Editing a nanobody against an EF-Tu domain protein

The target is the translation elongation factor EFTu/EF1A C-terminal domain-containing protein from Variovorax beijingensis.

Target sequence: MPIAIIDFFDSNNGGRITPPYSGFRPKINVGGIHTSCFVESKEGEEVFNFGLKHKVSLRLIFPEIHTKTFVVGEDVELFEGSKLVGKGVIVDV

Starting nanobody, numbered sequentially along the chain: QVQLVESGGGLVQPGGSLRLSCAASGSFSSNGIQGWYRQAPGKQRELVAHILADGSTLYADSVKGRFTISRDNAKNTVYLQMNSLKPEDTAVYYCNEYRWPSGYSASSRGRVKVSWGQGTQVTVSS

The predicted pose of the binder on its target:
């Protein structure tokens, strides 16, 4: 299961008014592969507070999706609709 | 770009210990993460440990309690103390650094940059 380190953005930085809950279900873009996933804390956090880096698992909703770009060092973008709510990097696969 | 050079690998018996060093050519990023990865023949490179800028550490489940990552910022060096080594720990060990660009935001174009060392071989065999 891919693991990423993600910064979540508040509304002053183009993101959300409130921190997302662990287990929320954004659309992700990893190196041009777009899909939906559950984003879950690896550290037992209930919410992804702004201003911190979070270690998260990316649990794909559609396991048949080809994930050739899910490699260490690849960019991760998290979207809710057209809003970019988080960014980071794949650190384990 | 910071250059990373690993050392301290070698041949060791099961149950033995090794200390790996990762010397950087300059200072580690104050907004970065350093880590150790390993790659056994025929396998993908896997995470072993991370150390965050605040000094907090994270470990793969397979090494918890046996391995310790540490950083000496004055020496620009990251260490991996490996105890209770098993044949399954046999791999090339790589250190790395993730560097965040300044102003990392939803609108910024900067990407997290990754630097890797060349690796050091650890062989655990009787």
């Amino acid at each position: 299961m891919p693991i990423a380190i993600i910064d979540f953005f508040d509304s002053n930085n183009g993101g959300r008014i409130t921190p997302p809950y662990s287990g929320f279900r954004p659309k992700i873009n990893v190196g041009g592969i777009h899909t939906s996933c559950f984003v879950e804390s690896k550290e037992g956090e209930e919410v992804f507070n702004f201003g911190l880096k979070h270690k998260v698992s990316l649990r794909l909703i559609f396991p048949e999706i080809h994930t050739k770009t899910f490699v260490v060092g690849e960019d991760v973008e998290l979207f809710e609709g057209s809003k970019l709510v988080g960014k980071g990097v794949i650190v384990d696969v | 770009q910071v250059q990373l050079v690993e050392s301290g690998g070698g041949l060791v018996q099961p149950g033995g210990s090794l200390r790996l060093s990762c010397a950087a050519s300059g200072s580690f990023s104050s907004n970065g993460i350093q880590g150790w990865y390993r790659q056994a023949p025929g396998k993908q490179r896997e995470l072993v440990a991370h150390i965050l800028a605040d000094g907090s550490t994270l470990y793969a489940d397979s090494v918890k309690g046996r391995f310790t990552i540490s950083r000496d910022n004055a020496k620009n060096t990251v260490y991996l103390q490996m105890n209770s080594l098993k044949p399954e720990d046999t791999a090339v060990y790589y250190c790395n650094e993730y560097r965040w660009p300044s102003g990392y935001s939803a609108s910024s174009r900067g990407r997290v940059k990754v630097s890797w060392g060349q690796g050091t071989q650890v062989t655990v065999s009787s």

All structures and outcomes here are computed predictions, unverified by experiment.

Is the predicted effect of the nanobody edits Asn31Trp and Tyr98Ala on affinity positive, negative or null? Strongly negative. Originally, Asn31 in CDR1 hydrogen-bonds to target Lys53, and Tyr98 in CDR3 rests on target Val89 and Val91. The variant cannot be placed reliably. Uncovering those valines or crowding the lysine could each be responsible.

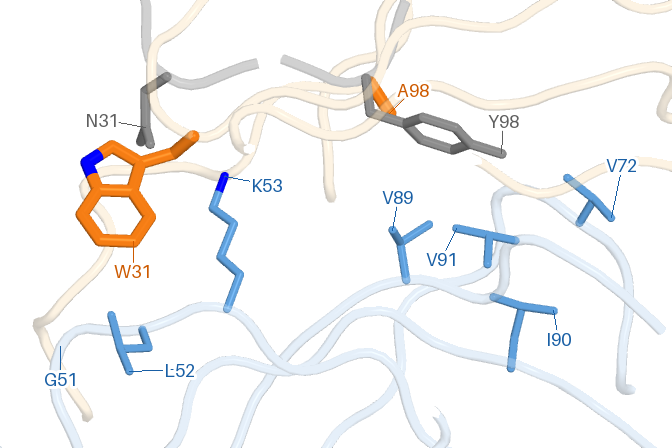
Tyr98Ala and Asn31Trp near target Lys53, Val72, Val89 and Val91, with old side chains gray, new ones orange and target residues blue. Here and below, any dashes link polar atoms that lie close in one sampled model; the discussion ignores those that don't recur across predictions.

Can a variant with Leu58Gly and Tyr104His out-bind the starting design? No, it is predicted to fall far short. Leu58 in CDR2 lies against target Lys55, while Tyr104 in CDR3 touches target Asp7 and Lys87 and hydrogen-bonds to the Gly88 backbone. Both replacements offer less surface, which may be why no dependable binding arrangement emerges.

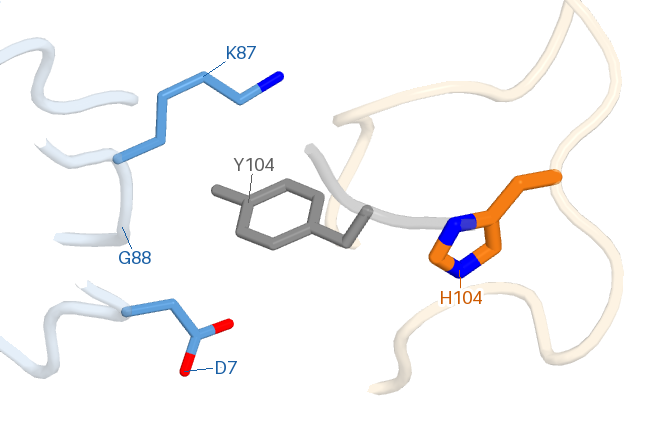
Tyr104His, overlaid on the earlier design's pose, with target Asp7, Lys87 and Gly88.

What happens to binding with Tyr98Gln and Ala106Leu? It likely drops sharply, and the modelled complex is uncertain. Ala106 in CDR3 nestles against target Phe9, Gly14 and Leu84, with a backbone hydrogen bond to Asn13. Leucine may be too bulky there, and polar glutamine may cover the target's valines poorly.

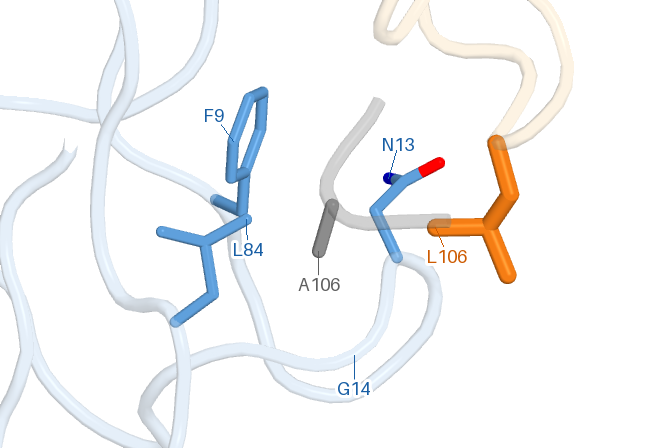
Ala106Leu, overlaid on the earlier design's pose, with target Phe9, Asn13, Gly14 and Leu84.

Should Arg111Lys be considered a gain-of-binding edit? No, it is predicted to lose a great deal. Arg111 in CDR3 forms salt bridges with target Glu74 and Asp75. Lysine still touches Asp75 but loses the bridges. Positive charge alone seems insufficient without arginine's reach and broad guanidinium tip.

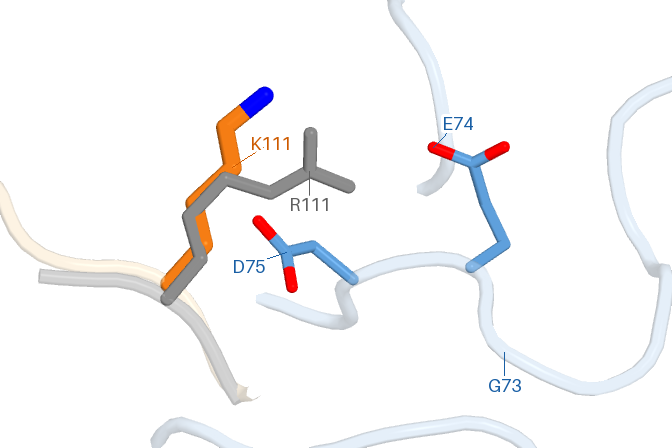
Arg111Lys beside target Glu74 and Asp75.

Do Ile33Phe and Arg111Glu raise, lower or preserve predicted affinity? They lower it greatly, leaving no trustworthy complex. Ile33 in CDR1 sits against target Ile5 and Lys53, where a ring might not fit. Glutamate would bring a negative charge toward target Glu74 and Asp75. Either could explain the loss.

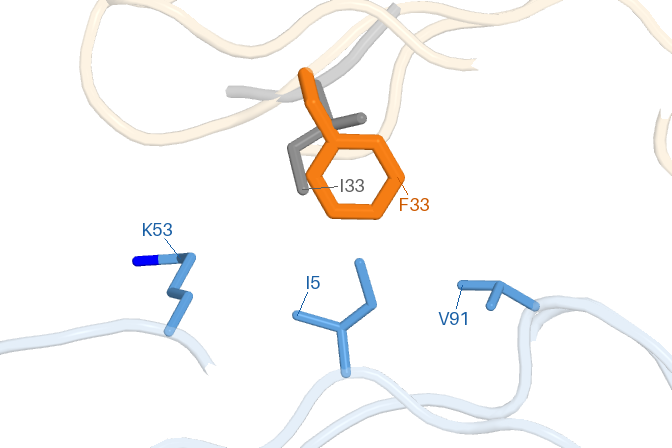
Ile33Phe, overlaid on the earlier design's pose, with target Ile5, Lys53 and Val91.

Can the Leu52Tyr variant out-bind the starting design? No, it is expected to bind far more weakly. Leu52 in CDR2 has no consistent target contact, and the variant's placement is unresolved. Lost contacts cannot explain this, though the ring may lack room among its neighbours.

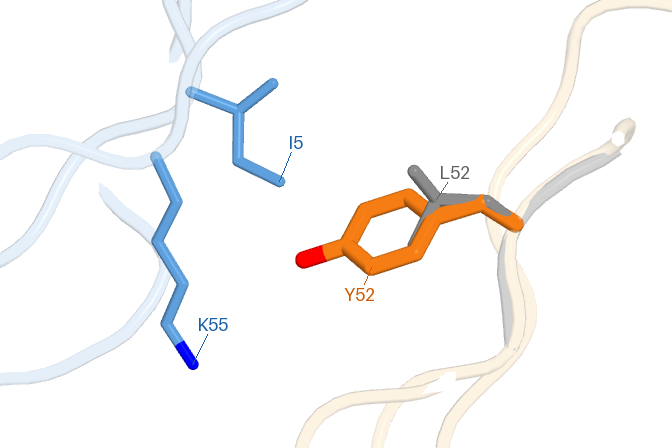
Leu52Tyr, overlaid on the earlier design's pose, with target Ile5 and Lys55.

What happens to binding with Ile33Val and Trp100Phe? It likely goes up, and this becomes the best design so far. Val33 keeps target Ile5 but loses Lys53. Phe100 in CDR3 retains tryptophan's contacts with target Ile5, Lys53 and Val89, giving up a hydrogen bond to Asp7. Elsewhere, Leu52 reaches target Lys55 and Tyr104 settles against target Gly88. Slightly smaller hydrophobic side chains may seat the loops better, though neither edit can take sole credit.

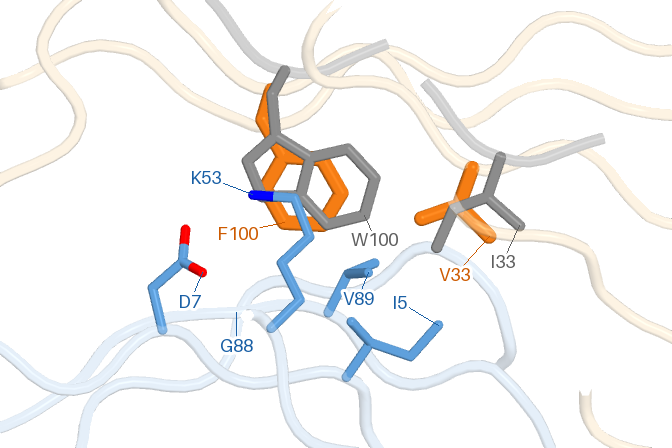
Trp100Phe and Ile33Val with target Ile5, Asp7, Lys53 and Val89.

Should Leu58Tyr with Tyr98Phe count as a gain of binding? Yes, a gain is predicted, and both edits carry forward. Tyr58 keeps target Lys55 and adds Glu43. Phe98 keeps target Val89 and Val91 and adds Val72, a greasy patch that plausibly suits a ring without a hydroxyl. Nanobody Val114 also meets target Gly73, while Leu52 and the Thr57 backbone let go of target Lys55. The edits' separate contributions are unknown.

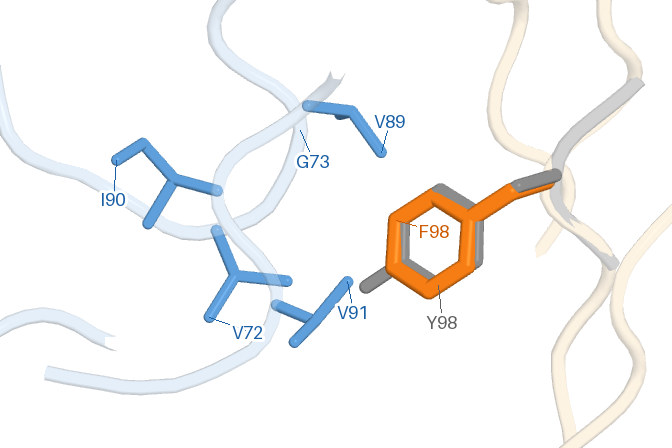
Tyr98Phe among target Val72, Val89 and Val91.

Is the modelled effect of Leu52Lys and Phe98Leu positive, negative or null? Strongly negative. Like leucine in the best design so far, Lys52 touches target Lys53, and it adds a hydrogen bond to that residue's backbone and a salt bridge to target Glu43. Leu98, however, loses target Val72 and only grazes Ile5, Val89 and Val91. Nanobody Ser105, Val112 and Val114 lose contacts too. The new polar bonds apparently cannot compensate.

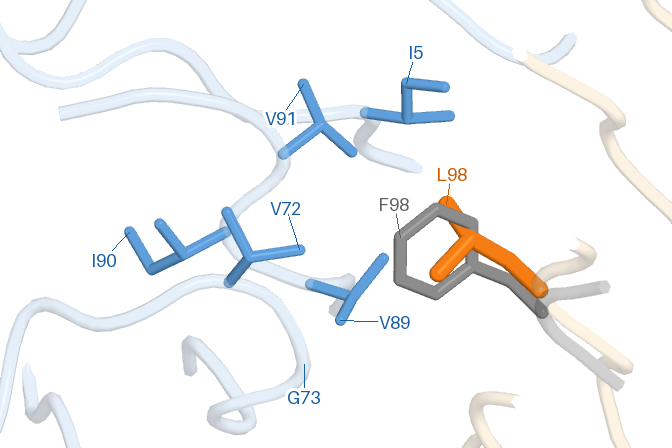
Phe98Leu with target Ile5, Val72, Val89 and Val91.

Can Asn31Leu with Ser108Pro out-bind the best design so far? No, the prediction falls well short. Leu31 cannot make asparagine's hydrogen bond and only brushes target Lys53. In CDR3, Pro108 keeps the backbone bond to target Lys87 but loses the serine hydroxyl's bond. Gly110 gains a backbone bond to that lysine, but Ser105 loses its own, and Tyr104 and Ala106 slip from target Gly88 and Phe9, respectively. Proline may be distorting the loop.

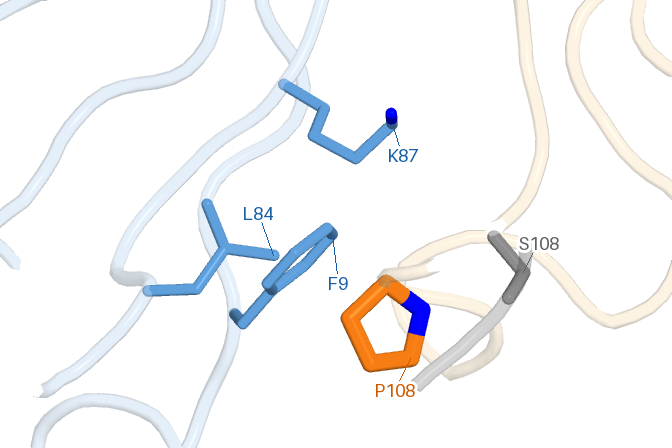
Ser108Pro with target Phe9, Leu84 and Lys87.

What happens to binding in the Phe100Ser variant? It likely falls steeply. Serine replaces the ring's contact with target Lys53 by a hydrogen bond. Meanwhile, framework Tyr37 loses its packing against target Val91, and Tyr104 and Val114 leave target Gly88 and Gly73. The ring's bulk seems to support the surrounding interface.

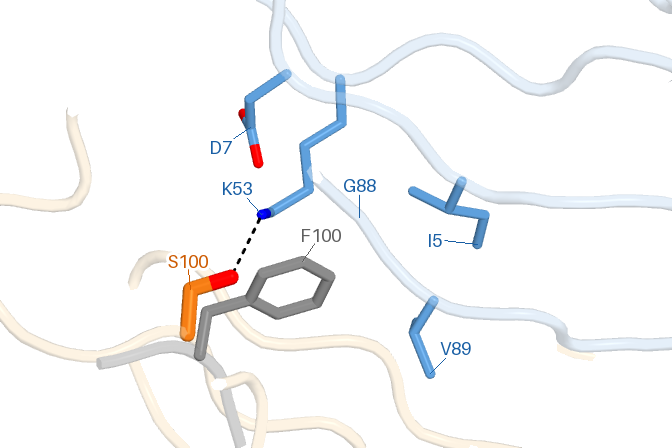
Phe100Ser with target Ile5, Lys53 and Val89.

Should Tyr58Thr with Phe98Leu be considered a gain-of-binding variant? No, it loses predicted binding. Thr58 still meets target Lys55 but no longer reaches Glu43. Leu98 loses target Val72 and scarcely reaches Val89 and Val91, and Ser105 parts from target Asn13. Both edits remove a ring, so either could matter.

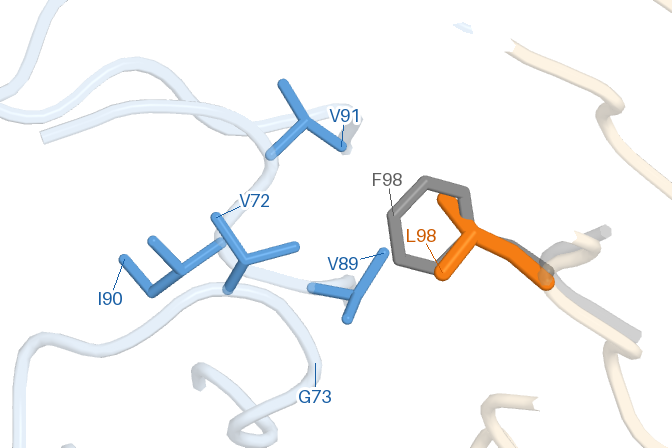
Phe98Leu, from the variant with Tyr58Thr, near target Val72, Val89 and Val91.

Is the predicted effect of Phe98Leu alone positive, negative or null? Negative. The same contacts with the target's valines and Asn13 fade, suggesting that leucine cannot span the patch as a flat ring does. This edit could therefore account for the previous round's loss. The steeper fall when it accompanies Leu52Lys hints that lysine carries its own cost, perhaps from sitting near target Lys53 and Lys55.

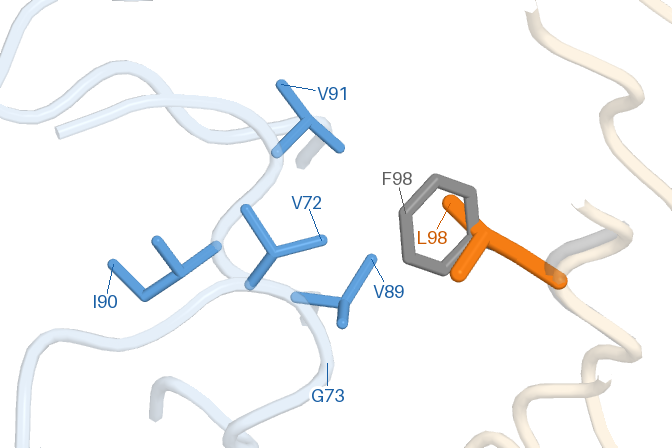
Phe98Leu alone with target Val72, Val89 and Val91.

Can Phe98Leu with Phe100Gln out-bind the best design so far? No, it is predicted to trail badly, with no credible placement on the target. The rings that meet the target's valines and Lys53 are both gone. Since Phe98Leu alone costs less, glutamine probably deepens the loss, in keeping with the result for serine at 100.

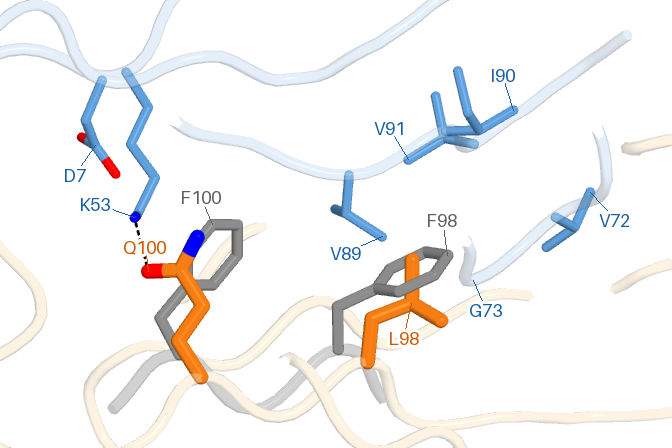
Phe98Leu and Phe100Gln with target Lys53, Val72, Val89 and Val91.

What happens to binding with Asn31Val and Val33Ala? It likely goes down. Val31 trades the hydrogen bond to target Lys53 for a faint touch. Ala33 hardly reaches target Ile5 and misses Lys53, which Val33 contacts in this comparison. Losing a polar partner, trimming too far, or both may be the cause.

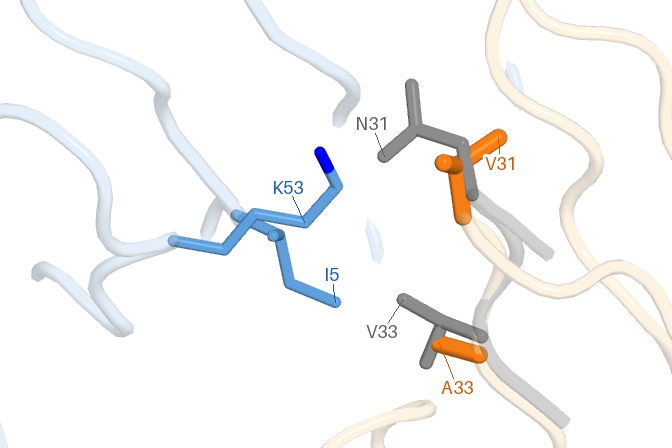
Val33Ala and Asn31Val with target Ile5 and Lys53.

Should Leu52Tyr, now made on the best design so far, count as a gain of binding? Yes, it is predicted to gain, and it is kept. Leucine touches only target Lys53, whereas tyrosine also covers Ile5 and hydrogen-bonds to Lys55. His50 in CDR2 gains a bond to target Lys55 too, though Val114 leaves target Gly73. The same edit fares very poorly on the starting design. Perhaps the smaller Val33 and Phe100, which share target Ile5 and Lys53 with it, now leave room for the ring.

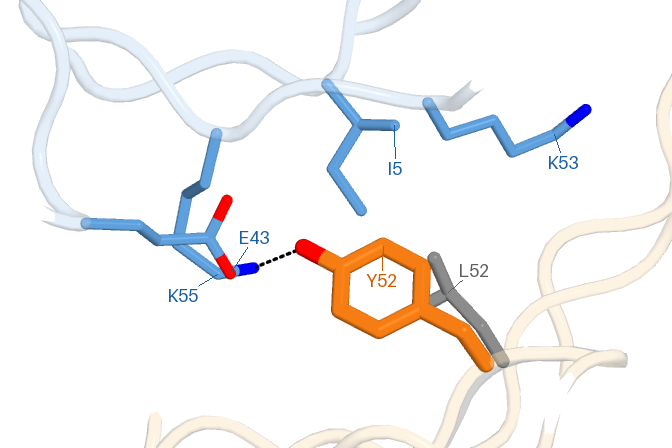
Leu52Tyr with target Ile5, Glu43, Lys53 and Lys55.

The best design overall carries Ile33Val, Leu52Tyr, Leu58Tyr, Tyr98Phe and Trp100Phe. It is predicted to bind far better than the start, with a confidently modelled interface.

Final sequence: QVQLVESGGGLVQPGGSLRLSCAASGSFSSNGVQGWYRQAPGKQRELVAHIYADGSTYYADSVKGRFTISRDNAKNTVYLQMNSLKPEDTAVYYCNEFRFPSGYSASSRGRVKVSWGQGTQVTVSS

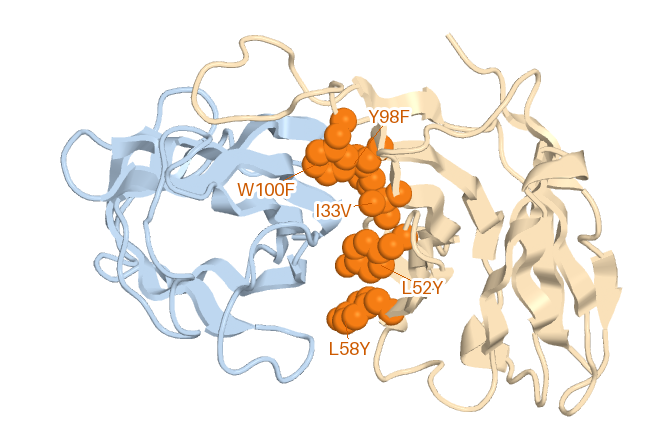
The whole final complex, with the target pale blue, the nanobody pale orange and side chains that differ from the start as orange spheres.

For this target, the predictions favor close hydrophobic cover of its strands. Phenylalanine at nanobody position 98 spans target Val72, Val89 and Val91. Another at 100, with valine at 33, covers target Ile5 and Lys53. Tyrosines at 52 and 58 meet target Lys55, although Tyr52 helps only in the edited setting.

Around this core, the predictions favor keeping Arg111 for target Glu74 and Asp75, Asn31 for target Lys53, Tyr104 and Ser108 for target Lys87, and a small Ala106 by target Phe9. Of these, only Arg111 is tested alone. The untested framework residues Tyr37, Leu47 and Trp116 meet target Val91, Asp92 and Val72, respectively.

The predictions argue against non-aromatic replacements at 98 and 100 and against even lysine at 111. More tentatively, they disfavor alanine or phenylalanine at 33, hydrophobic residues at 31, lysine at 52 and proline at 108. An added hydrogen bond or salt bridge is not expected to make up for lost hydrophobic fit.